# Substitutions in a minibinder against a nucleotidyltransferase domain protein

The target was a bacterial polymerase beta nucleotidyltransferase domain-containing protein.

Target sequence: MAQRKTKKLVYEHIRQYIEELRKRNIKIDEAYLFGSYVKGTATQWSDIDVALLTKEFIGDSFDFKFLLMKIARDIDPDIEPHPYLISEFKKDNPMSAEVMKTGIRVY

Starting binder sequence: MSEDSRLKLAKLFRMYGRTLFELGYLQRRYAKAKAEGAPKRRQRELQAEIKEAQREAAELARQIAEVEQ

Predicted starting complex, target first:
């Protein structure tokens, strides 16, 4: 029976993911862990929600999301990347509000 | 249904949604590549990715049905 990942393992896999992005010249300025692992409600079925802040996307938003998801699968398929433009990462943006309220900086 | 099964089902639906996003993205890229006369190697690569995404979607649909009984 699988259990949820420990926070230690979650942080290790996020580090590996960000390192892989860096190796592929995908510039990430900041990253935050949010969602169930931060809230203490994670289960064996929970995603690892990672906000990735960058100055600009590679391609359009769909191209970039696809690229990020493909790379995440090679590291840990539970990683769910959430890309944001730094210029749009603010409290009055509902797309980023949870990350700003509860996120823990991991890069 | 048990809480664990409900959470598993929610996870499977999220995975399924991600796979459908990927499939739609790949299908659009393939259509564009064909229309623009992209190299055949590129077209075959996109077809292979589409087939893999279709297989994944089918597997997730099967797992969802299995949990729902």
């Amino acid at each position: 029976m699988a259990q949820r990942k420990t926070k230690k393992l979650v942080y290790e896999h996020i580090r590996q993911y960000i390192e892989e992005l860096r190796k592929r010249n995908i510039k990430i300025d900041e990253a935050y862990l949010f969602g169930s692992y931060v809230k203490g409600t994670a289960t064996q079925w929970s995603d690892i929600d990672v906000a990735l802040l960058t100055k600009e996307f590679i391609g359009d938003s769909f191209d970039f999301k696809f690229l990020l998801m493909k790379i995440a699968r090679d590291i840990d398929p539970d990683i769910e990347p959430h890309p944001y433009l730094i210029s749009e990462f603010k409290k009055d943006n509902p797309m980023s509000a949870e990350v700003m309220k509860t996120g823990i900086r991991v890069y | 249904m048990s809480e664990d099964s409900r959470l598993k089902l929610a996870k499977l639906f999220r995975m399924y949604g991600r796979t459908l996003f990927e499939l739609g993205y790949l299908q659009r890229r393939y259509a564009k590549a064909k229309a623009e006369g992209a190299p055949k190697r590129r077209q075959r690569e996109l077809q292979a990715e589409i087939k893999e995404a279709q297989r994944e979607a089918a597997e997730l649909a099967r797992q969802i049905a299995e949990v729902e009984q």

All structures and changes in binding were computed, not measured.

## Step 1: Leu7Phe, Arg18Ala, Glu49Arg, Glu56Arg

In the binder's first helix, Leu7 lay against target Trp45, and Arg18 formed salt bridges with target Asp47 and Glu80. In its second helix, Glu49 and Glu56 paired with target Lys70 and Arg73, respectively. Together, the substitutions were predicted to yield a far looser binder. No reliable pose emerged, possibly because a charge was removed and others reversed. The starting design remained the parent, the best design so far and the basis for the next step.

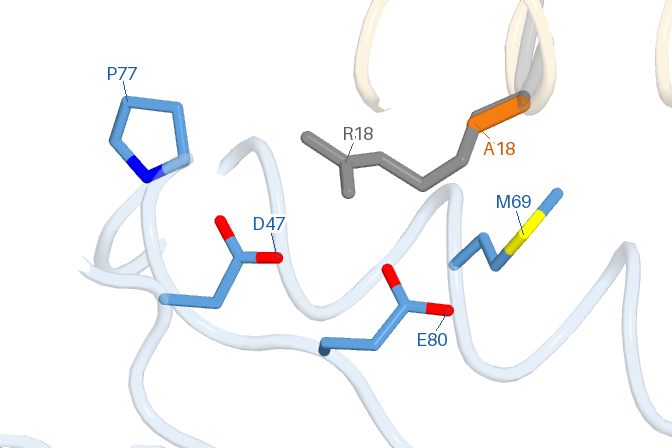
Arg18Ala overlaid on the parent's pose, with the old side chain gray, the new one orange, and target Asp47, Met69, Pro77 and Glu80 blue. In every panel, a dashed line is a polar contact in that particular model; the text follows the consensus of the predictions, so the two can differ.

## Step 2: Glu22Trp

Glu22, in the binder's first helix, touched target Phe66 and Met69 and paired with target Arg73. Judged against the parent, Glu22Trp conferred diminished predicted binding. The tryptophan met target Phe66 and Lys70, but binder Arg18, Phe21 and Leu26 lost their respective contacts with target Asp47, Met69 and Phe66. The bulky ring probably displaced its neighbours, and it was not kept.

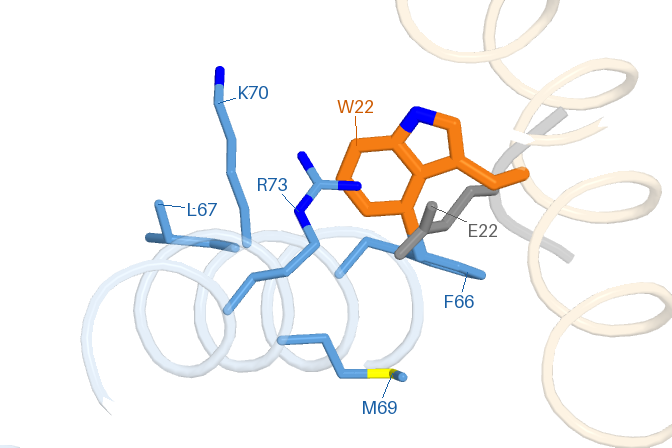
Glu22Trp beside target Phe66, Met69, Lys70 and Arg73.

## Step 3: Asp4Gln, Lys8Trp, Arg14Asn, Arg28Met

Binder Asp4 hydrogen-bonded to target Gln44 and Trp45, while binder Lys8 and Arg14 engaged the same loop. Farther along the first helix, Arg28 grazed target Phe62. In predicted binding, the variant was severely impaired and was discarded. It could not be placed reliably, perhaps because its hold on the loop had weakened.

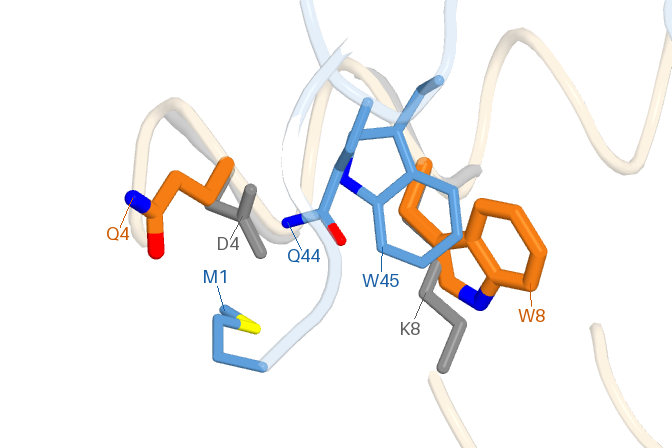
Asp4Gln and Lys8Trp overlaid on the parent's pose, near target Gln44 and Trp45.

## Step 4: Arg14His

Binder Arg14 hydrogen-bonded to the backbone of target Trp45 and formed a salt bridge with target Asp47. With Arg14His, predicted binding deteriorated sharply relative to the parent, which was retained. The pose was uncertain. Histidine, shorter and mostly neutral, probably supplied neither the reach nor the charge of arginine.

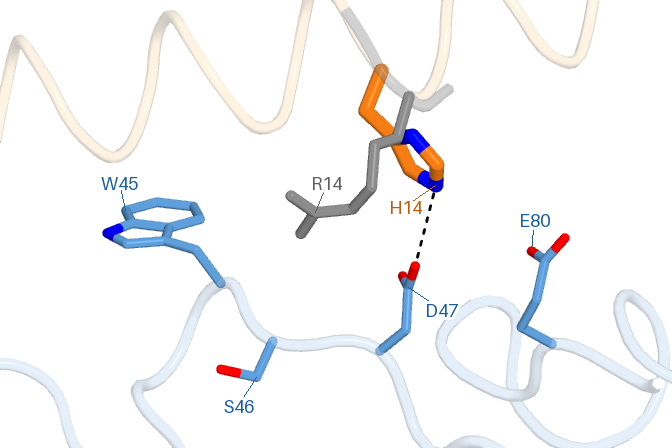
Arg14His beside target Trp45, Ser46, Asp47 and Glu80.

## Step 5: Arg18Tyr

Binder Arg18 bridged the carboxylates of target Asp47 and Glu80. Arg18Tyr, applied alone, was predicted to yield a much looser binder and was dropped. No dependable pose was found, which suggested that a neutral ring could not replace a cation at this acidic site.

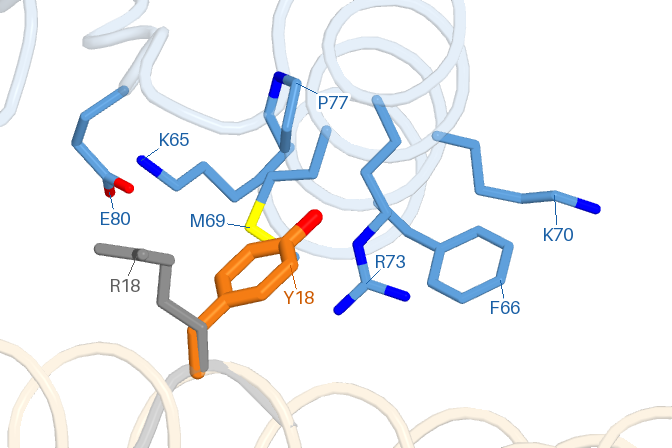
Arg18Tyr overlaid on the parent's pose, near target Met69, Pro77 and Glu80.

## Step 6: Arg14His, Arg18Tyr, Thr19Gln, Glu22Asp

The binder's Arg14 and Arg18 shared target Asp47, its Glu22 paired with target Arg73, and its Thr19 had no lasting contact. Against the parent, this set conferred greatly diminished predicted binding and was rejected. The pose was unresolved. Either arginine substitution had been very damaging alone, so little could be learned about the others.

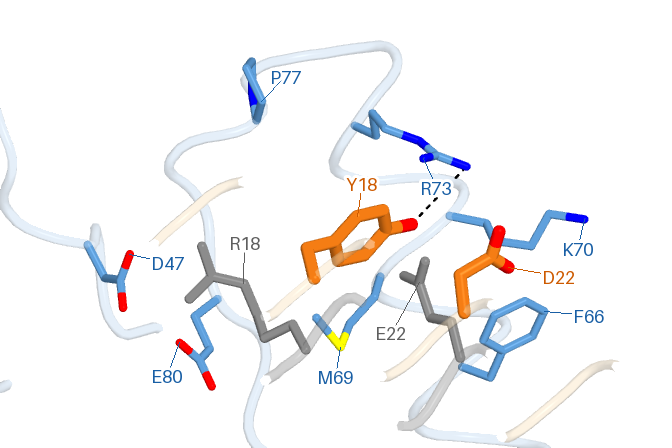
Arg18Tyr and Glu22Asp near target Asp47, Met69, Arg73 and Glu80.

## Step 7: Arg14Val, Phe21Tyr, Tyr25Phe, Glu49Trp

Binder Phe21 nestled among Phe62, Lys65, Phe66 and Met69 on a target helix, where binder Tyr25 also packed and hydrogen-bonded to target Asp63. Binder Arg14 and Glu49 paired with target Asp47 and Lys70. The variant's modelled binding was heavily impaired, and the parent stood. No credible pose resulted; losing Arg14 may have been enough to explain this.

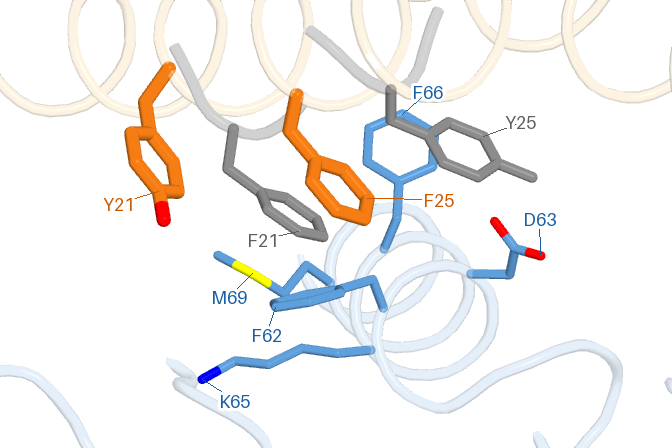
Tyr25Phe and Phe21Tyr near target Phe62, Asp63, Lys65, Phe66 and Met69.

## Step 8: Glu56Tyr

From the binder's second helix, Glu56 formed a salt bridge with target Arg73. For Glu56Tyr, predicted binding deteriorated relative to the parent. Tyrosine rested against that arginine, while binder Glu22 lost touch with target Met69. Packing apparently did not repay the lost charge pairing, and glutamate stayed.

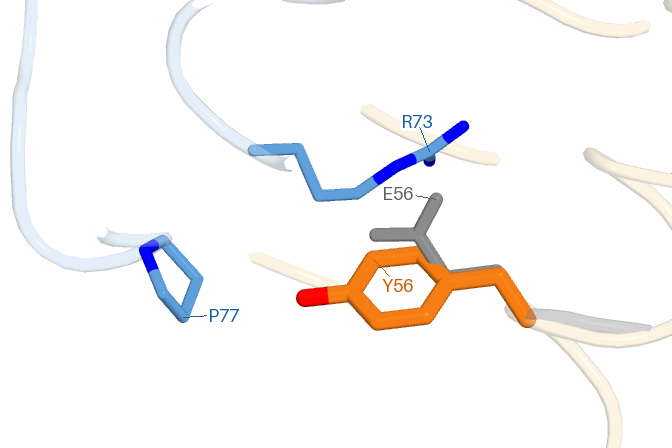
Glu56Tyr near target Arg73 and Pro77, with the parent overlaid on the variant's pose.

## Step 9: Asp4Asn, Arg18Ala, Phe21Tyr, Glu56Gly

Binder Asp4 held the target's Trp45 loop and binder Phe21 its Phe66 patch, while binder Arg18 and Glu56 supplied salt bridges. The substitutions yielded a far looser binder in the prediction and were abandoned. The pose was indeterminate, but the loss was consistent with earlier single substitutions of Arg18 and Glu56.

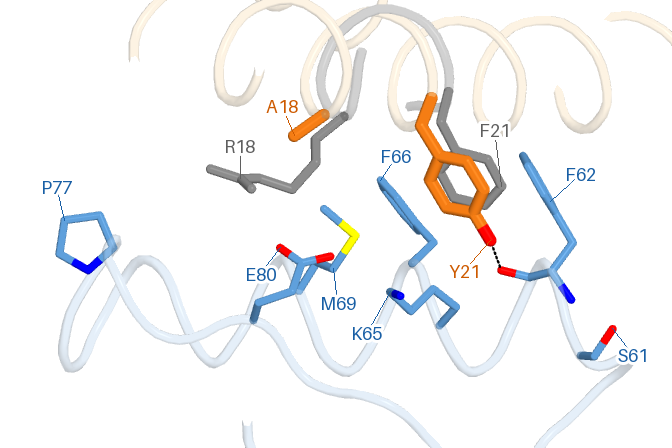
Phe21Tyr and Arg18Ala near target Phe62, Phe66, Met69 and Glu80.

## Step 10: Arg14Lys, Arg18Lys, Glu22Asp, Tyr25Ile

The binder's Arg14 and Arg18 engaged target Asp47, and its Glu22 and Tyr25 lay against target Phe66. Compared with the parent, the set conferred much weaker predicted binding and was not adopted. No trustworthy pose emerged, although every charge was conserved. Side-chain geometry may therefore have mattered, though the loss of Tyr25 could also have been responsible.

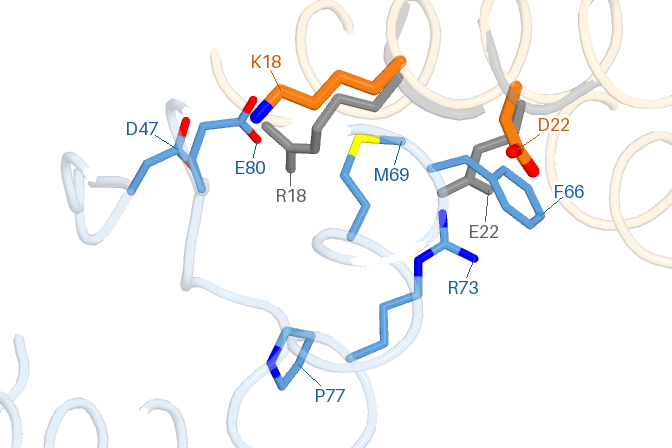
Arg18Lys and Glu22Asp overlaid on the parent's pose, near target Asp47, Arg73 and Glu80.

## Step 11: Leu7Gln, Glu22Arg, Tyr25Glu, Arg28Pro

Binder Leu7, Glu22 and Tyr25 contacted target Trp45, Arg73 and Asp63, respectively, and binder Arg28 brushed target Phe62. In computed binding, the variant was badly impaired, leaving the starting design as parent. Its placement was uncertain. Like charges may have repelled each other, and proline may have disrupted the first helix.

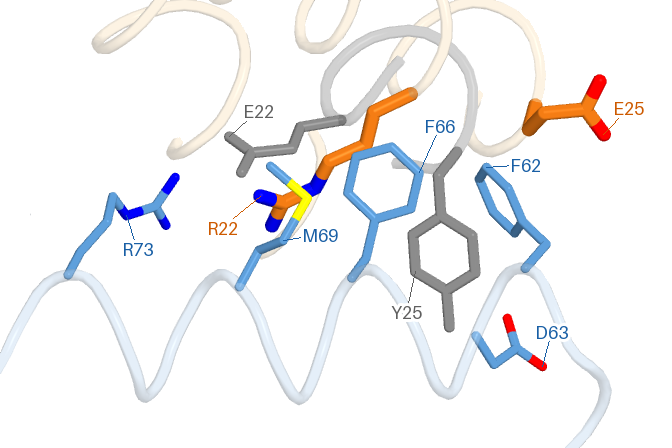
Glu22Arg and Tyr25Glu near target Phe62, Asp63, Phe66 and Arg73.

## Step 12: Glu22Met

Binder Glu22 paired with target Arg73 while lying against the nonpolar target residues Phe66 and Met69. With Glu22Met, predicted binding improved relative to the parent. Methionine gave up the salt bridge but packed against target Phe66, Met69, Lys70 and Arg73. A slender, flexible, nonpolar chain probably fitted where tryptophan had been too bulky. This variant became the parent.

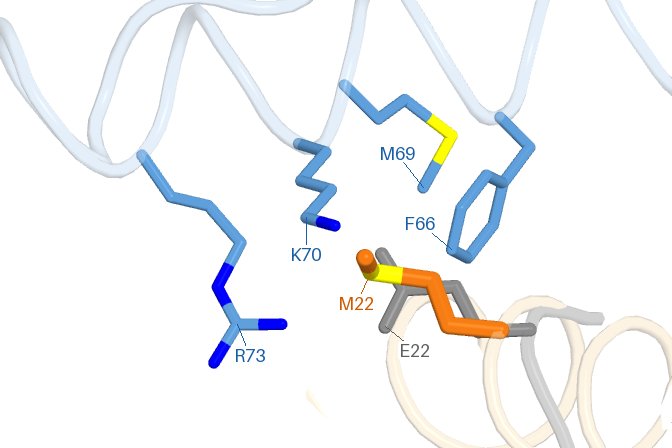
Glu22Met among target Phe66, Met69, Lys70 and Arg73.

## Step 13: Arg29Lys

Binder Arg29, originally paired with target Asp63, only skimmed it in the new parent. Arg29Lys was predicted to yield a binder roughly equivalent to that parent and was not carried forward. Lysine formed a salt bridge with the aspartate, but such a pair may be worth little at the edge of an interface, where water competes.

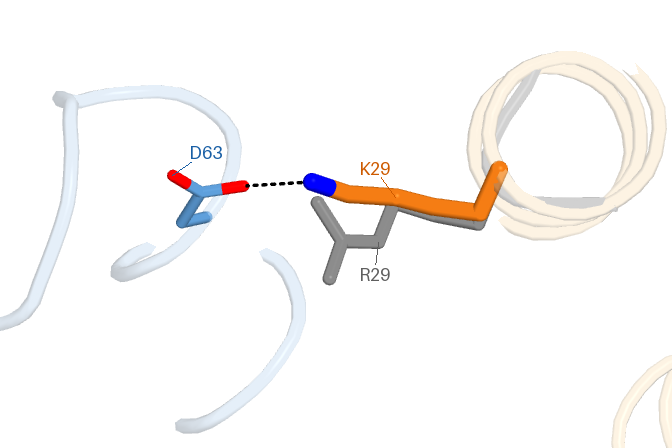
Arg29Lys beside target Asp63.

## Step 14: Arg18Met

Binder Arg18 now touched target Met69 as well as bridging target Asp47 and Glu80. Judged against the parent, Arg18Met conferred greatly diminished predicted binding. Methionine preserved the packing but lost the salt bridges, implying that these were the arginine's main contribution. Arginine was retained.

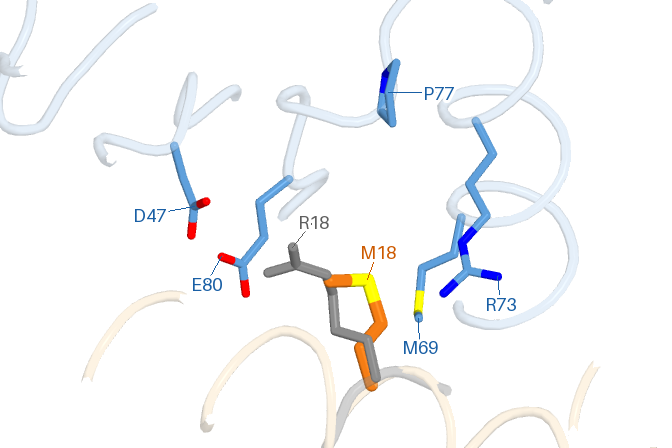
Arg18Met near target Asp47, Met69 and Glu80.

## Step 15: Lys8Leu

Early in the binder's first helix, Lys8 rested on target Trp45. In predicted binding, the Lys8Leu variant was severely impaired and was set aside. Leucine still touched the ring, but binder Asp4 lost its packing there and its hydrogen bonds to target Gln44 and Trp45. The branched side chain may have shifted the helix against the loop.

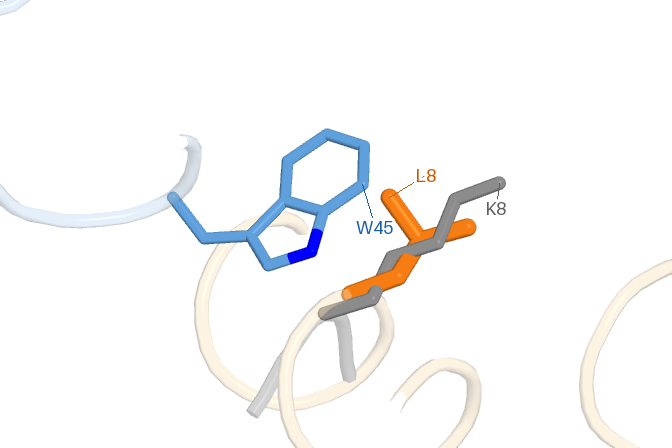
Lys8Leu beside target Trp45.

## Step 16: Asp4Phe, Leu7Ser, Phe21Met, Leu26Ser

The binder's Asp4 and Leu7 contacted target Trp45, and its Phe21 and Leu26 contacted target Phe66. For this set, predicted binding deteriorated steeply, and the parent was kept. No convincing pose appeared, possibly because both ends of the interface were disturbed at once.

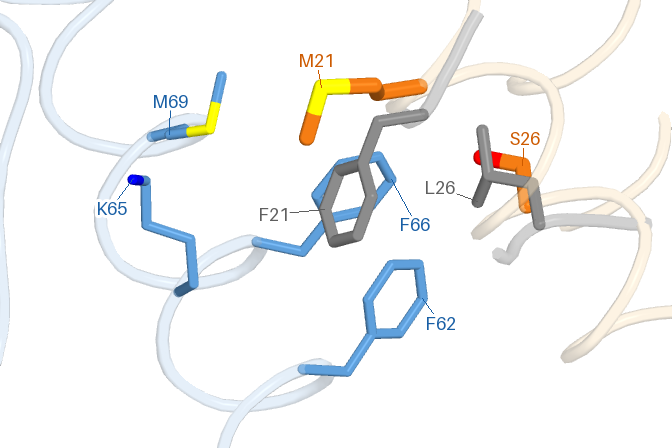
Phe21Met and Leu26Ser near target Phe62, Lys65, Phe66 and Met69.

## Step 17: Thr19Ala, Phe21Trp, Arg29Ser, Ala53Met

Binder Phe21 sat among target Phe62, Lys65, Phe66 and Met69. Binder Arg29 scarcely reached target Asp63, and binder Thr19 and Ala53 had no persistent contacts. Applied together, the substitutions were predicted to yield a tighter binder, which became the parent. Trp21 kept the phenylalanine's partners, Met53 grazed target Arg73, and Ala19 and Ser29 made no stable contact. The larger ring may have covered the patch more fully, but no substitution was tested alone.

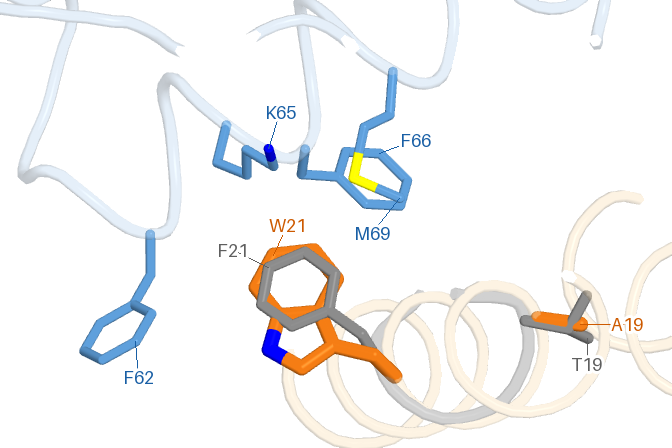
Phe21Trp and Thr19Ala with target Phe62, Lys65, Phe66 and Met69.

## Step 18: Lys11Tyr

Binder Lys11 lay on target Trp45 and formed salt bridges with target Asp47 and Asp78. Against the parent, Lys11Tyr conferred essentially no change in predicted binding and was not kept. Tyrosine retained the packing and hydrogen-bonded to target Asp78, while binder Asp4 and Trp21 stopped packing against target Trp45 and Phe62, respectively. The new ring's interactions may have offset these losses.

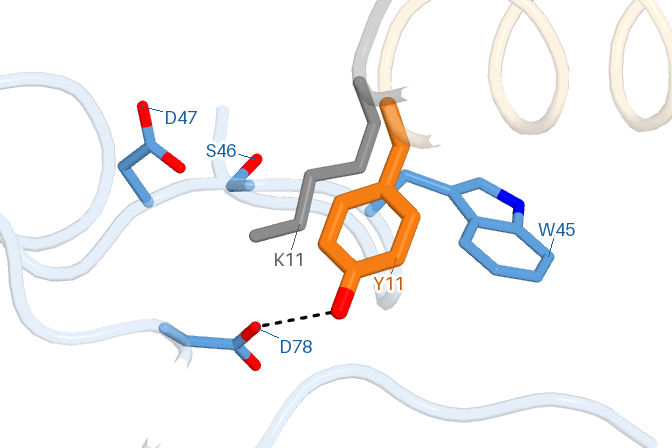
Lys11Tyr near target Trp45, Ser46, Asp47 and Asp78.

## Step 19: Leu7Tyr, Leu26Ile, Glu52Lys, Glu56Met

Binder Leu7 and Leu26 touched target Trp45 and Phe66, respectively. Binder Glu56 paired with target Arg73, whereas binder Glu52 had no regular partner. The variant's predicted binding was greatly impaired, and the parent stood. Tyr7 and Ile26 kept the old contacts, but Met56 merely packed against target Arg73, and Lys52 brought a like charge close to it. Binder Glu49 switched to that arginine from target Lys70, and binder Met22 lost touch with the arginine. Disturbed charge pairing was a plausible cause.

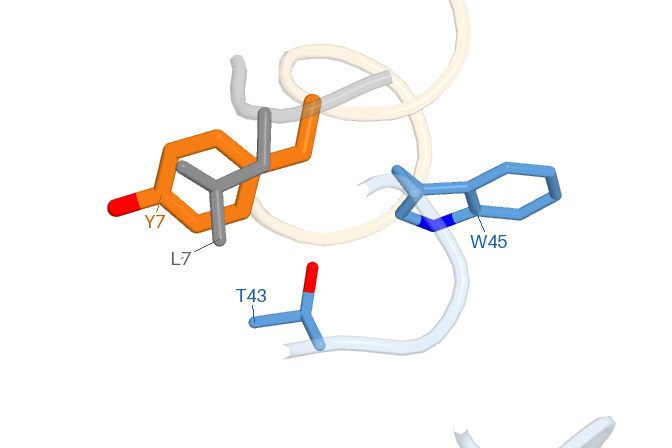
Leu7Tyr beside target Thr43 and Trp45.

## The final design and the target's preferences

The best design came from step 17 and carried Thr19Ala, Phe21Trp, Glu22Met, Arg29Ser and Ala53Met. It was predicted to bind far better than the starting design, with a confidently modelled interface.

Final binder sequence: MSEDSRLKLAKLFRMYGRALWMLGYLQRSYAKAKAEGAPKRRQRELQAEIKEMQREAAELARQIAEVEQ

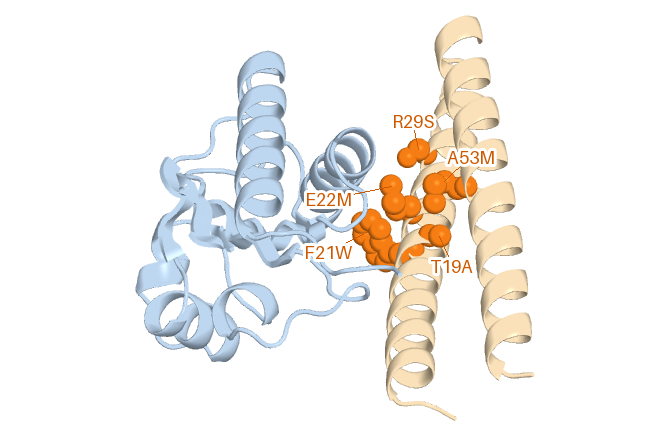
The final complex, with the target pale blue, the binder pale orange, and side chains that differ from the start as orange spheres.

The predictions favored a first helix that matched three regions of the target. At the loop, binder Asp4, Leu7, Lys8 and Lys11 surrounded target Trp45, and position 11 also tolerated tyrosine. At the acidic site of target Asp47 and Glu80, arginine was preferred at binder positions 14 and 18. On the helix around target Phe66, the favored binder residues were a large aromatic at 21 and a flexible, nonpolar methionine at 22, alongside Tyr25 and Leu26, which were never varied alone. The second helix contributed Glu49 and Glu56 opposite target Lys70 and Arg73, with firmer evidence for Glu56.

The predictions argued against replacing binder Arg14 or Arg18, and against leucine at 8, a bulky ring at 22 or loss of the acid at 56. Less certainly, they also disfavored added positive charge near target Arg73.